# Mutations at the interface of a minibinder and a Bacteroidota SRPBCC protein

The target was an SRPBCC domain-containing protein from Bacteroidota, possibly a single domain of the full protein. Its site was largely hydrophobic, formed by helical residues together with neighboring loops and strands.

Target sequence: MITFRKHSGIYTLEAETQLPISLKEAWSYFSSPKNLQEITPPHMGFKITSKPFEKAFSGQIISYNVGILPGIRTNWVTEITHVEEQKFFVDEQRFGPYSMWHHEHHFEENDKGVFMTDRVSFKIPLGFLGDIAYALFIKKQLQGIFEYREKKLKEIFN

Starting binder sequence: NEEDEAEDAQDERFLQFVLATMLQEMNEAVEAVDEAGKKDGLSKKDVKKIKKAIRKRYDKIFKLFVKAFKKVKKAKRAKRAAQ

The 83-residue binder met this site mainly through its first helix, with support from its second. Each variant was built on, and compared with, the best design up to that point, termed the parent sequence. All structures and effects were computed, and none was measured.

## F14L, F17Y and L23M

Modeling suggested that, upon F14L, F17Y and L23M, the binder lost affinity for the target. Binder Phe14 had stretched from the target's loop residues to helical Gly130 and Ala133, whereas the smaller leucine reached only the loops. Tyr17 lost target Tyr98, Ile138 and Gln141, while Met23 still touched target Leu69. Thinner packing around the two aromatic positions was a plausible cause.

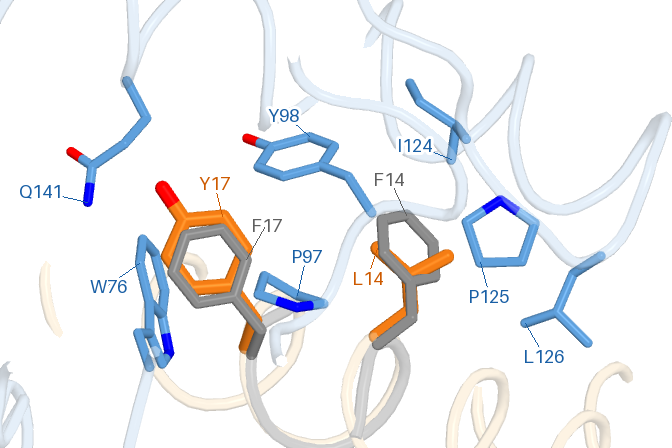
F14L and F17Y near target Trp76, Pro97 and Leu126, with old side chains gray, new ones orange and target residues blue. Here and below, any dashes link polar atoms that lie close in one sampled model; the text goes by what most predictions agree on, which may be fewer bonds.

## F17Y, E28G and I61V

Per the model, F17Y, E28G and I61V together probably left affinity about unchanged, and the parent sequence was retained. This time binder Tyr17 kept most of the phenylalanine's contacts and hydrogen-bonded to target Tyr98 and Gln141. Binder Glu28 had only grazed target His43, and Val61 still met target Phe137. Tyrosine thus seemed tolerable at position 17, depending on the accompanying mutations.

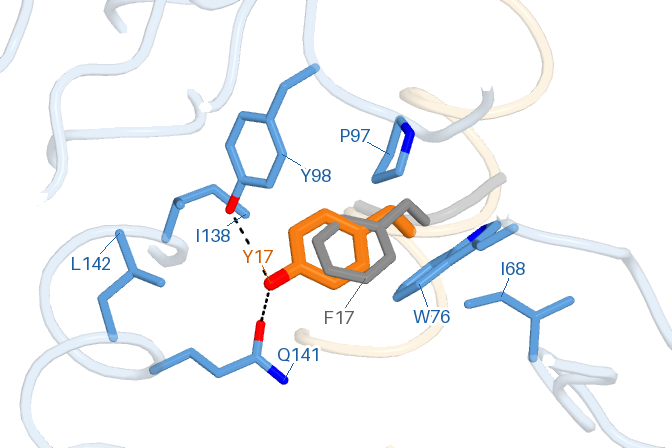
F17Y among target Trp76, Tyr98, Ile138 and Gln141.

## R13F, F14Q and E25Q

Under R13F, F14Q and E25Q, the predicted interface became far weaker, and the binder could not be placed reliably. Binder Arg13 had hydrogen-bonded to the backbone of target Gly96, Phe14 had covered a nonpolar patch, and Glu25 had formed a salt bridge with target Lys140. The new side chains were chemically ill suited to those roles, although their separate effects could not be resolved.

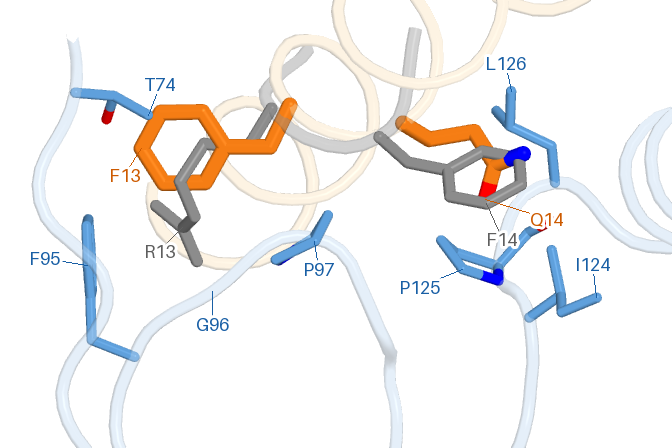
F14Q and R13F beside target Phe95, Gly96, Pro97 and Leu126.

## Q10N, D11I and R13Y

In the model, Q10N, D11I and R13Y appeared to impair binding severely. Binder Gln10 had hydrogen-bonded to the backbone of target Gly96 and Tyr98, but the shorter asparagine merely brushed target Phe95. Ile11 kept the contact with target Leu126. Tyr13 touched more of the target than arginine had, yet exchanged the Gly96 backbone bond for one to Asn75. The added contacts apparently could not replace the anchoring to the Gly96 loop.

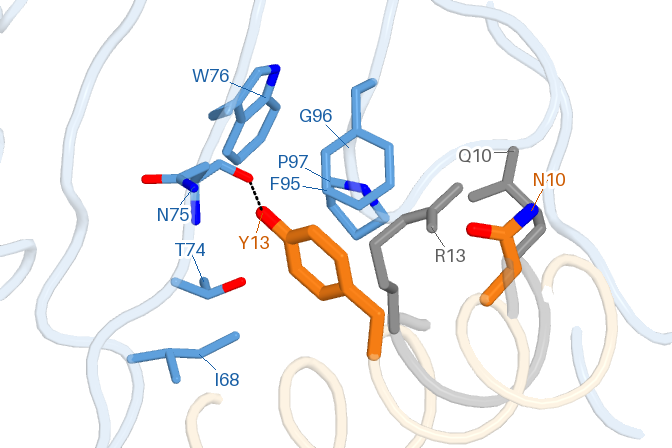
R13Y and Q10N near target Asn75, Phe95 and Gly96.

## F17M and E25A

The F17M and E25A variant was predicted to bind more weakly than the parent sequence. Binder Met17 retained target Pro97, Tyr98 and Ile138 but lost Ile68, Trp76 and Gln141, suggesting that a flexible chain filled this space less well than a ring. Ala25 gave up both target Phe137 and the Lys140 salt bridge, so either mutation could have contributed.

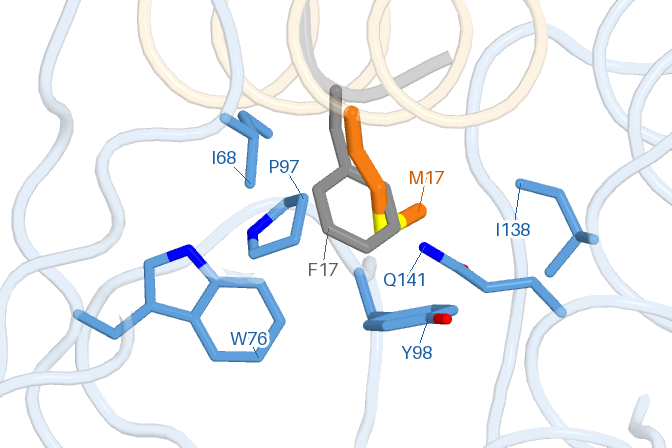
F17M among target Ile68, Trp76, Pro97 and Ile138.

## T21Y and F65I

With T21Y and F65I, predicted binding fell far short of that of the parent sequence. Binder Thr21 had touched target Phe137 and hydrogen-bonded to Gln141; the bulky tyrosine kept only a packing contact with Gln141. On the second helix, Ile65 met target Phe137 instead of Leu129 and Ala133. Both changes may have loosened the fit against the target's helical surface.

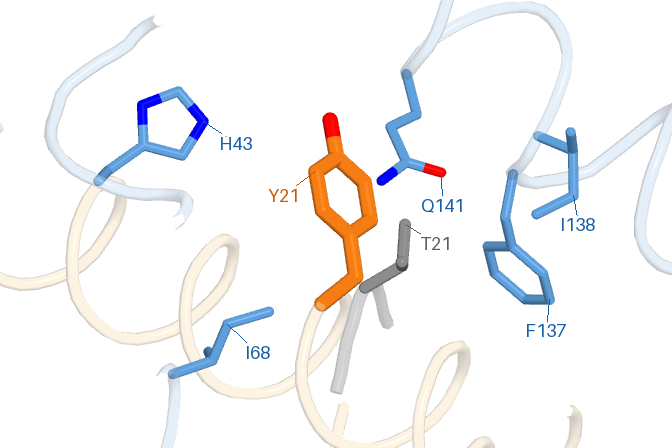
T21Y near target Phe137, Ile138 and Gln141.

## T21V and M22I

Modeling suggested that, upon T21V and M22I, the binder gained affinity, and this variant became the parent sequence. Binder Val21, similar to threonine in shape, still touched target Phe137 and Gln141 but could not form the hydrogen bond. Ile22 lay against Phe137, as methionine had. No new contact explained the gain, although compact, branched hydrophobic side chains may have suited the aromatic ring better.

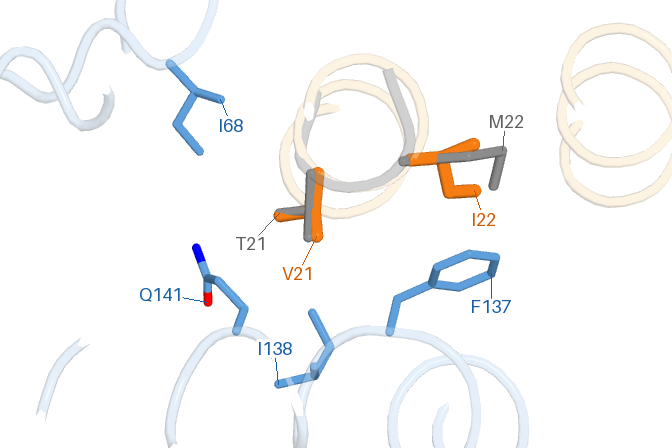
T21V and M22I beside target Phe137 and Gln141.

## Q10Y and V21Q

Per the model, Q10Y and V21Q probably lowered affinity sharply, leaving no dependable binding arrangement. In the parent sequence, the amide of binder Gln10 had bonded to the backbone of target Gly96, Pro97 and Tyr98, a pattern that tyrosine was unlikely to reproduce. Gln21 also put a longer, polar side chain where valine had met target Phe137. Either change could have been responsible.

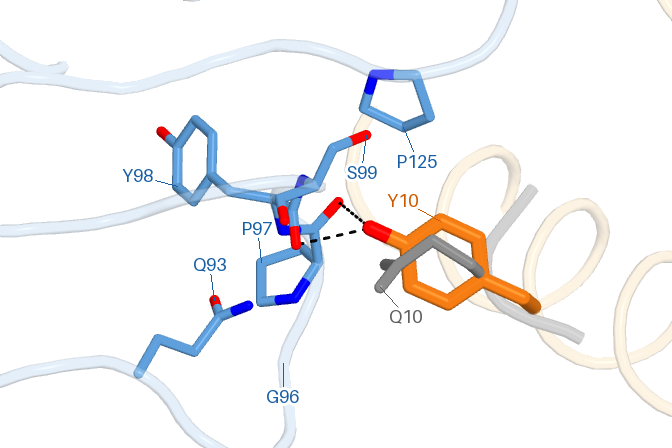
Q10Y beside target Gly96, Pro97, Tyr98 and Ser99.

## A20Q, Q24L and A68M

Under A20Q, Q24L and A68M, the predicted interface became stronger, and all three mutations were carried forward. Binder Leu24 kept glutamine's contacts with target His43 and Ile68, and Met68 kept alanine's contact with target Leu129. Gln20 retained target Leu69 but lost Ile68, while binder Phe17 and Val21 lost target Tyr98 and Gln141, respectively. The gain may have come from offering more nonpolar surface to existing partners, but no mutation was tested alone.

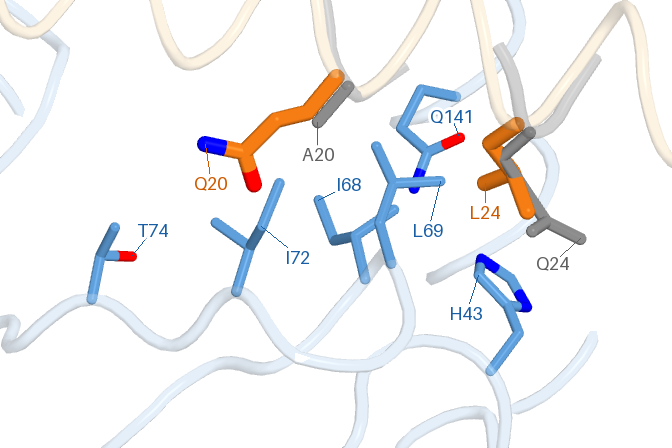
Q24L and A20Q near target His43, Ile68 and Leu69.

## E25V, M68A and F69L

In the model, E25V, M68A and F69L appeared to impair binding greatly. Binder Val25 touched target Phe137 and Lys140, Ala68 still reached target Leu129, and Leu69 met target Leu126 and Leu129. These retained contacts did little to explain so large a loss. Shrinking two adjacent side chains on the second helix may have left the target's leucines less well covered.

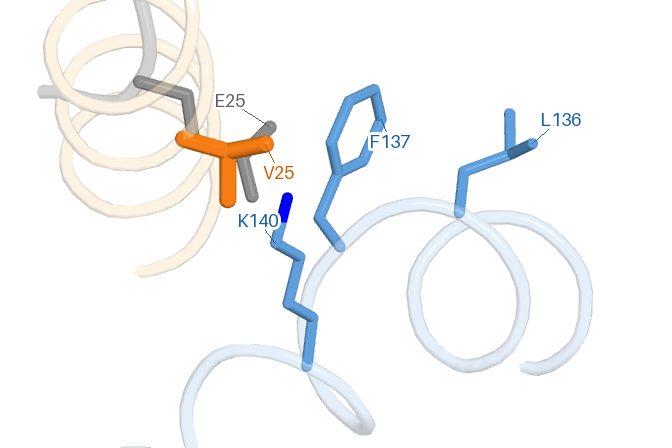
E25V beside target Leu136, Phe137 and Lys140.

## R13Q, F14L and L24F

The R13Q, F14L and L24F variant was expected to bind more weakly than the parent sequence. Binder Gln13 bonded to the backbone of target Asn75 instead of Gly96, and Gln10 lost its bonds to target Gly96 and Pro97. Leu14 again fell short of target Gly130 and Ala133, while Phe24 had the same partners as leucine. Weaker loop anchoring and reduced packing were both plausible causes.

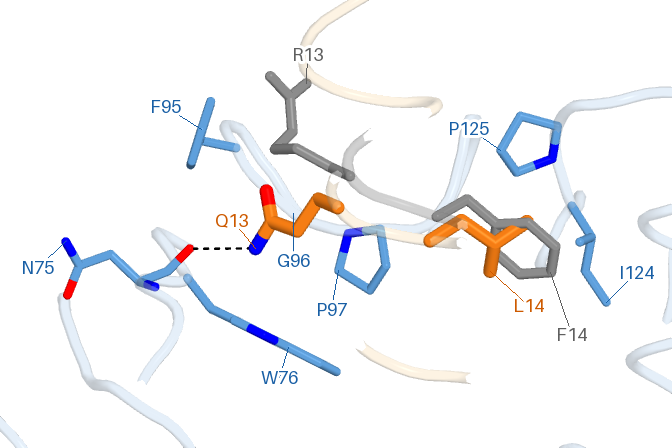
F14L and R13Q near target Asn75, Gly96, Pro97 and Ile124.

## R13Q and L24I

With R13Q and L24I, the variant underperformed the parent sequence in predicted binding. Binder Ile24 preserved the contacts with target His43 and Ile68. Gln13 again turned to target Asn75, and binder Gln10 again lost its bonds to target Gly96 and Pro97. This recurrence, with Phe14 intact, suggested that Arg13 helped hold the neighboring hydrogen bonds in place, although a cost from Ile24 could not be excluded.

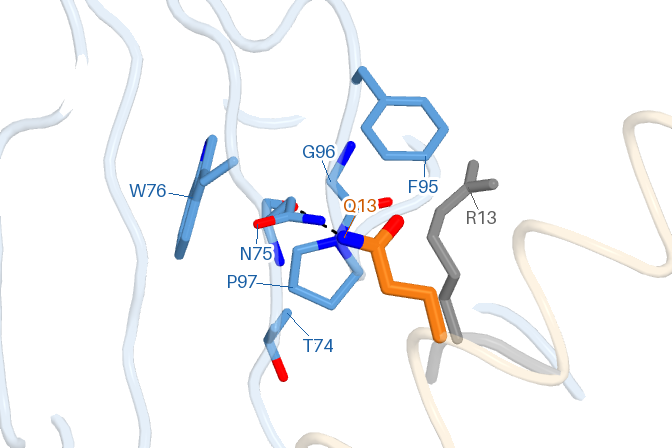
R13Q near target Thr74, Asn75, Phe95 and Gly96.

## I22M and L23I

Modeling suggested that, upon I22M and L23I, the binder lost affinity. Binder Met22 still touched target Phe137 and Ile23 still touched target Leu69, so the contacts offered little explanation. Methionine had also occupied position 22 before the earlier gain, which was consistent with a preference for isoleucine there without establishing it.

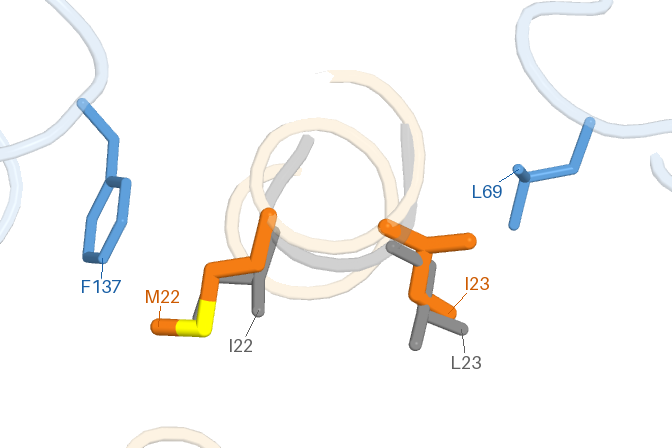
I22M and L23I with target Phe137 and Leu69.

## E25M and F69A

Per the model, E25M and F69A probably lowered affinity. Binder Met25 lay against target Phe137, as glutamate had. Ala69 lost the phenylalanine's contact with target Leu126 and only skimmed Leu129. Removal of the ring, which had covered a hydrophobic loop residue, was the more evident explanation.

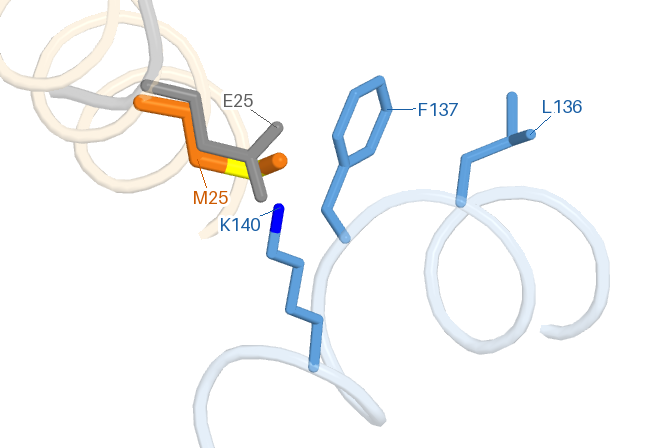
E25M beside target Leu136, Phe137 and Lys140.

## F14Y and V18I

Under F14Y and V18I, the predicted interface became weaker. Binder Tyr14 kept most of the phenylalanine's partners, exchanged target Ala133 for Ile138, and hydrogen-bonded to the backbone of Gly130. Ile18 touched target Ala133, as valine had. The new bond may not have repaid the cost of burying a hydroxyl group, or the two larger side chains may have crowded the site.

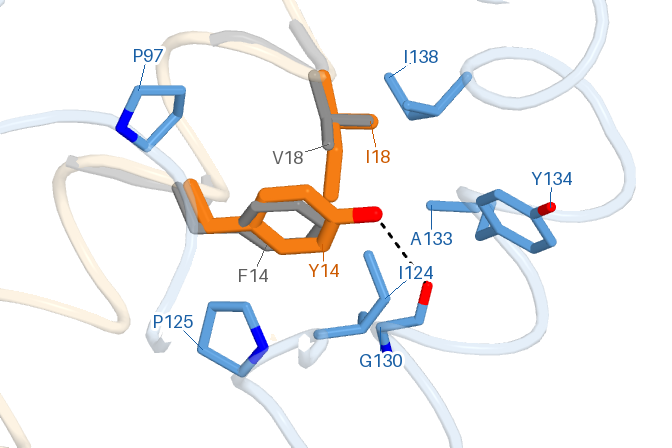
F14Y and V18I near target Gly130, Ala133 and Ile138.

## V18L, Q20T and E25K

In the model, V18L, Q20T and E25K together appeared to have little effect on binding, and the parent sequence was kept. Binder Leu18 reached target Ile138 as well as Ala133, whereas Thr20 lost target Leu69 and made only glancing contacts. Lys25 stayed against target Phe137 despite the nearby positive charge of Lys140. Gains and losses may have canceled, or these positions may simply have been permissive.

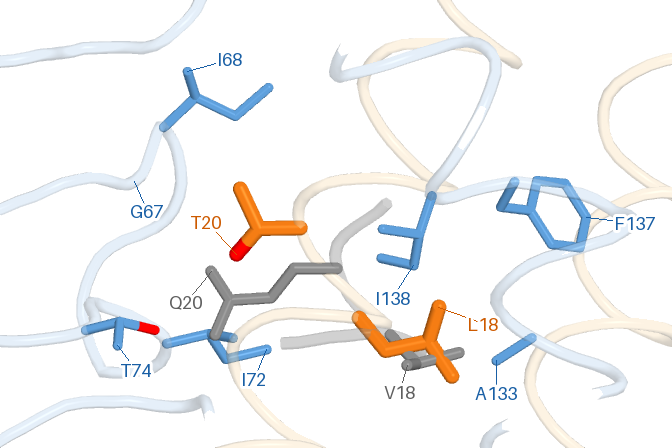
Q20T and V18L near target Ile68, Ile72, Ala133 and Ile138.

## The final design and the target's preferences

The best design carried A20Q, T21V, M22I, Q24L and A68M. It was predicted to bind more strongly than the starting design, through a confidently modeled interface.

Final binder sequence: NEEDEAEDAQDERFLQFVLQVILLEMNEAVEAVDEAGKKDGLSKKDVKKIKKAIRKRYDKIFKLFVKMFKKVKKAKRAKRAAQ

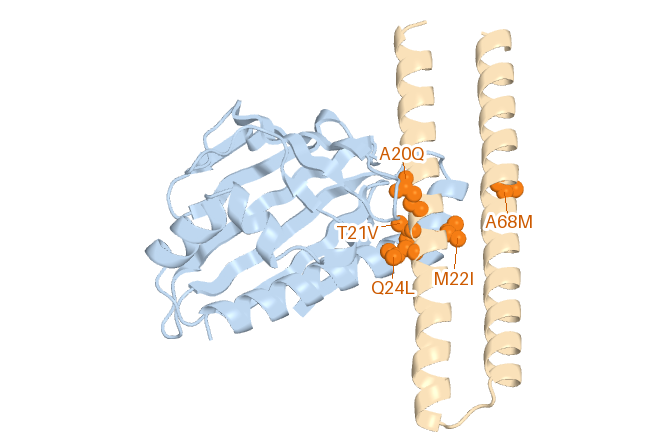
The final complex, with the target pale blue, the binder pale orange and side chains that differ from the start as orange spheres.

Because mutations were always made in groups, preferences at single positions remained inferences. At the polar end of the site, the predictions favored binder Gln10 and Arg13, whose hydrogen bonds reached the backbone of the target's Gly96 loop. Beside them, they favored phenylalanine at binder position 14, spanning target Pro97 to Ala133, and an aromatic ring at position 17, against target Trp76 and Pro97.

Further along the first helix, the predictions favored compact hydrophobic residues: binder Val21 and Ile22 near target Phe137, Leu23 against target Leu69, and Leu24 against target His43 and Ile68. On the second helix, they favored large nonpolar side chains, with binder Phe65, Met68 and Phe69 covering target Leu126, Leu129 and Ala133. Binder positions 18, 20, 25, 28 and 61 tolerated some change, and a salt bridge to target Lys140 did not appear essential.

The predictions argued against replacing binder Gln10, Arg13 or Phe14, placing tyrosine or glutamine at position 21, and shrinking the side chains at positions 65, 68 and 69. Extra contacts were not a dependable guide, and the favored designs kept the loop hydrogen bonds while adding nonpolar character where the binder already met the target.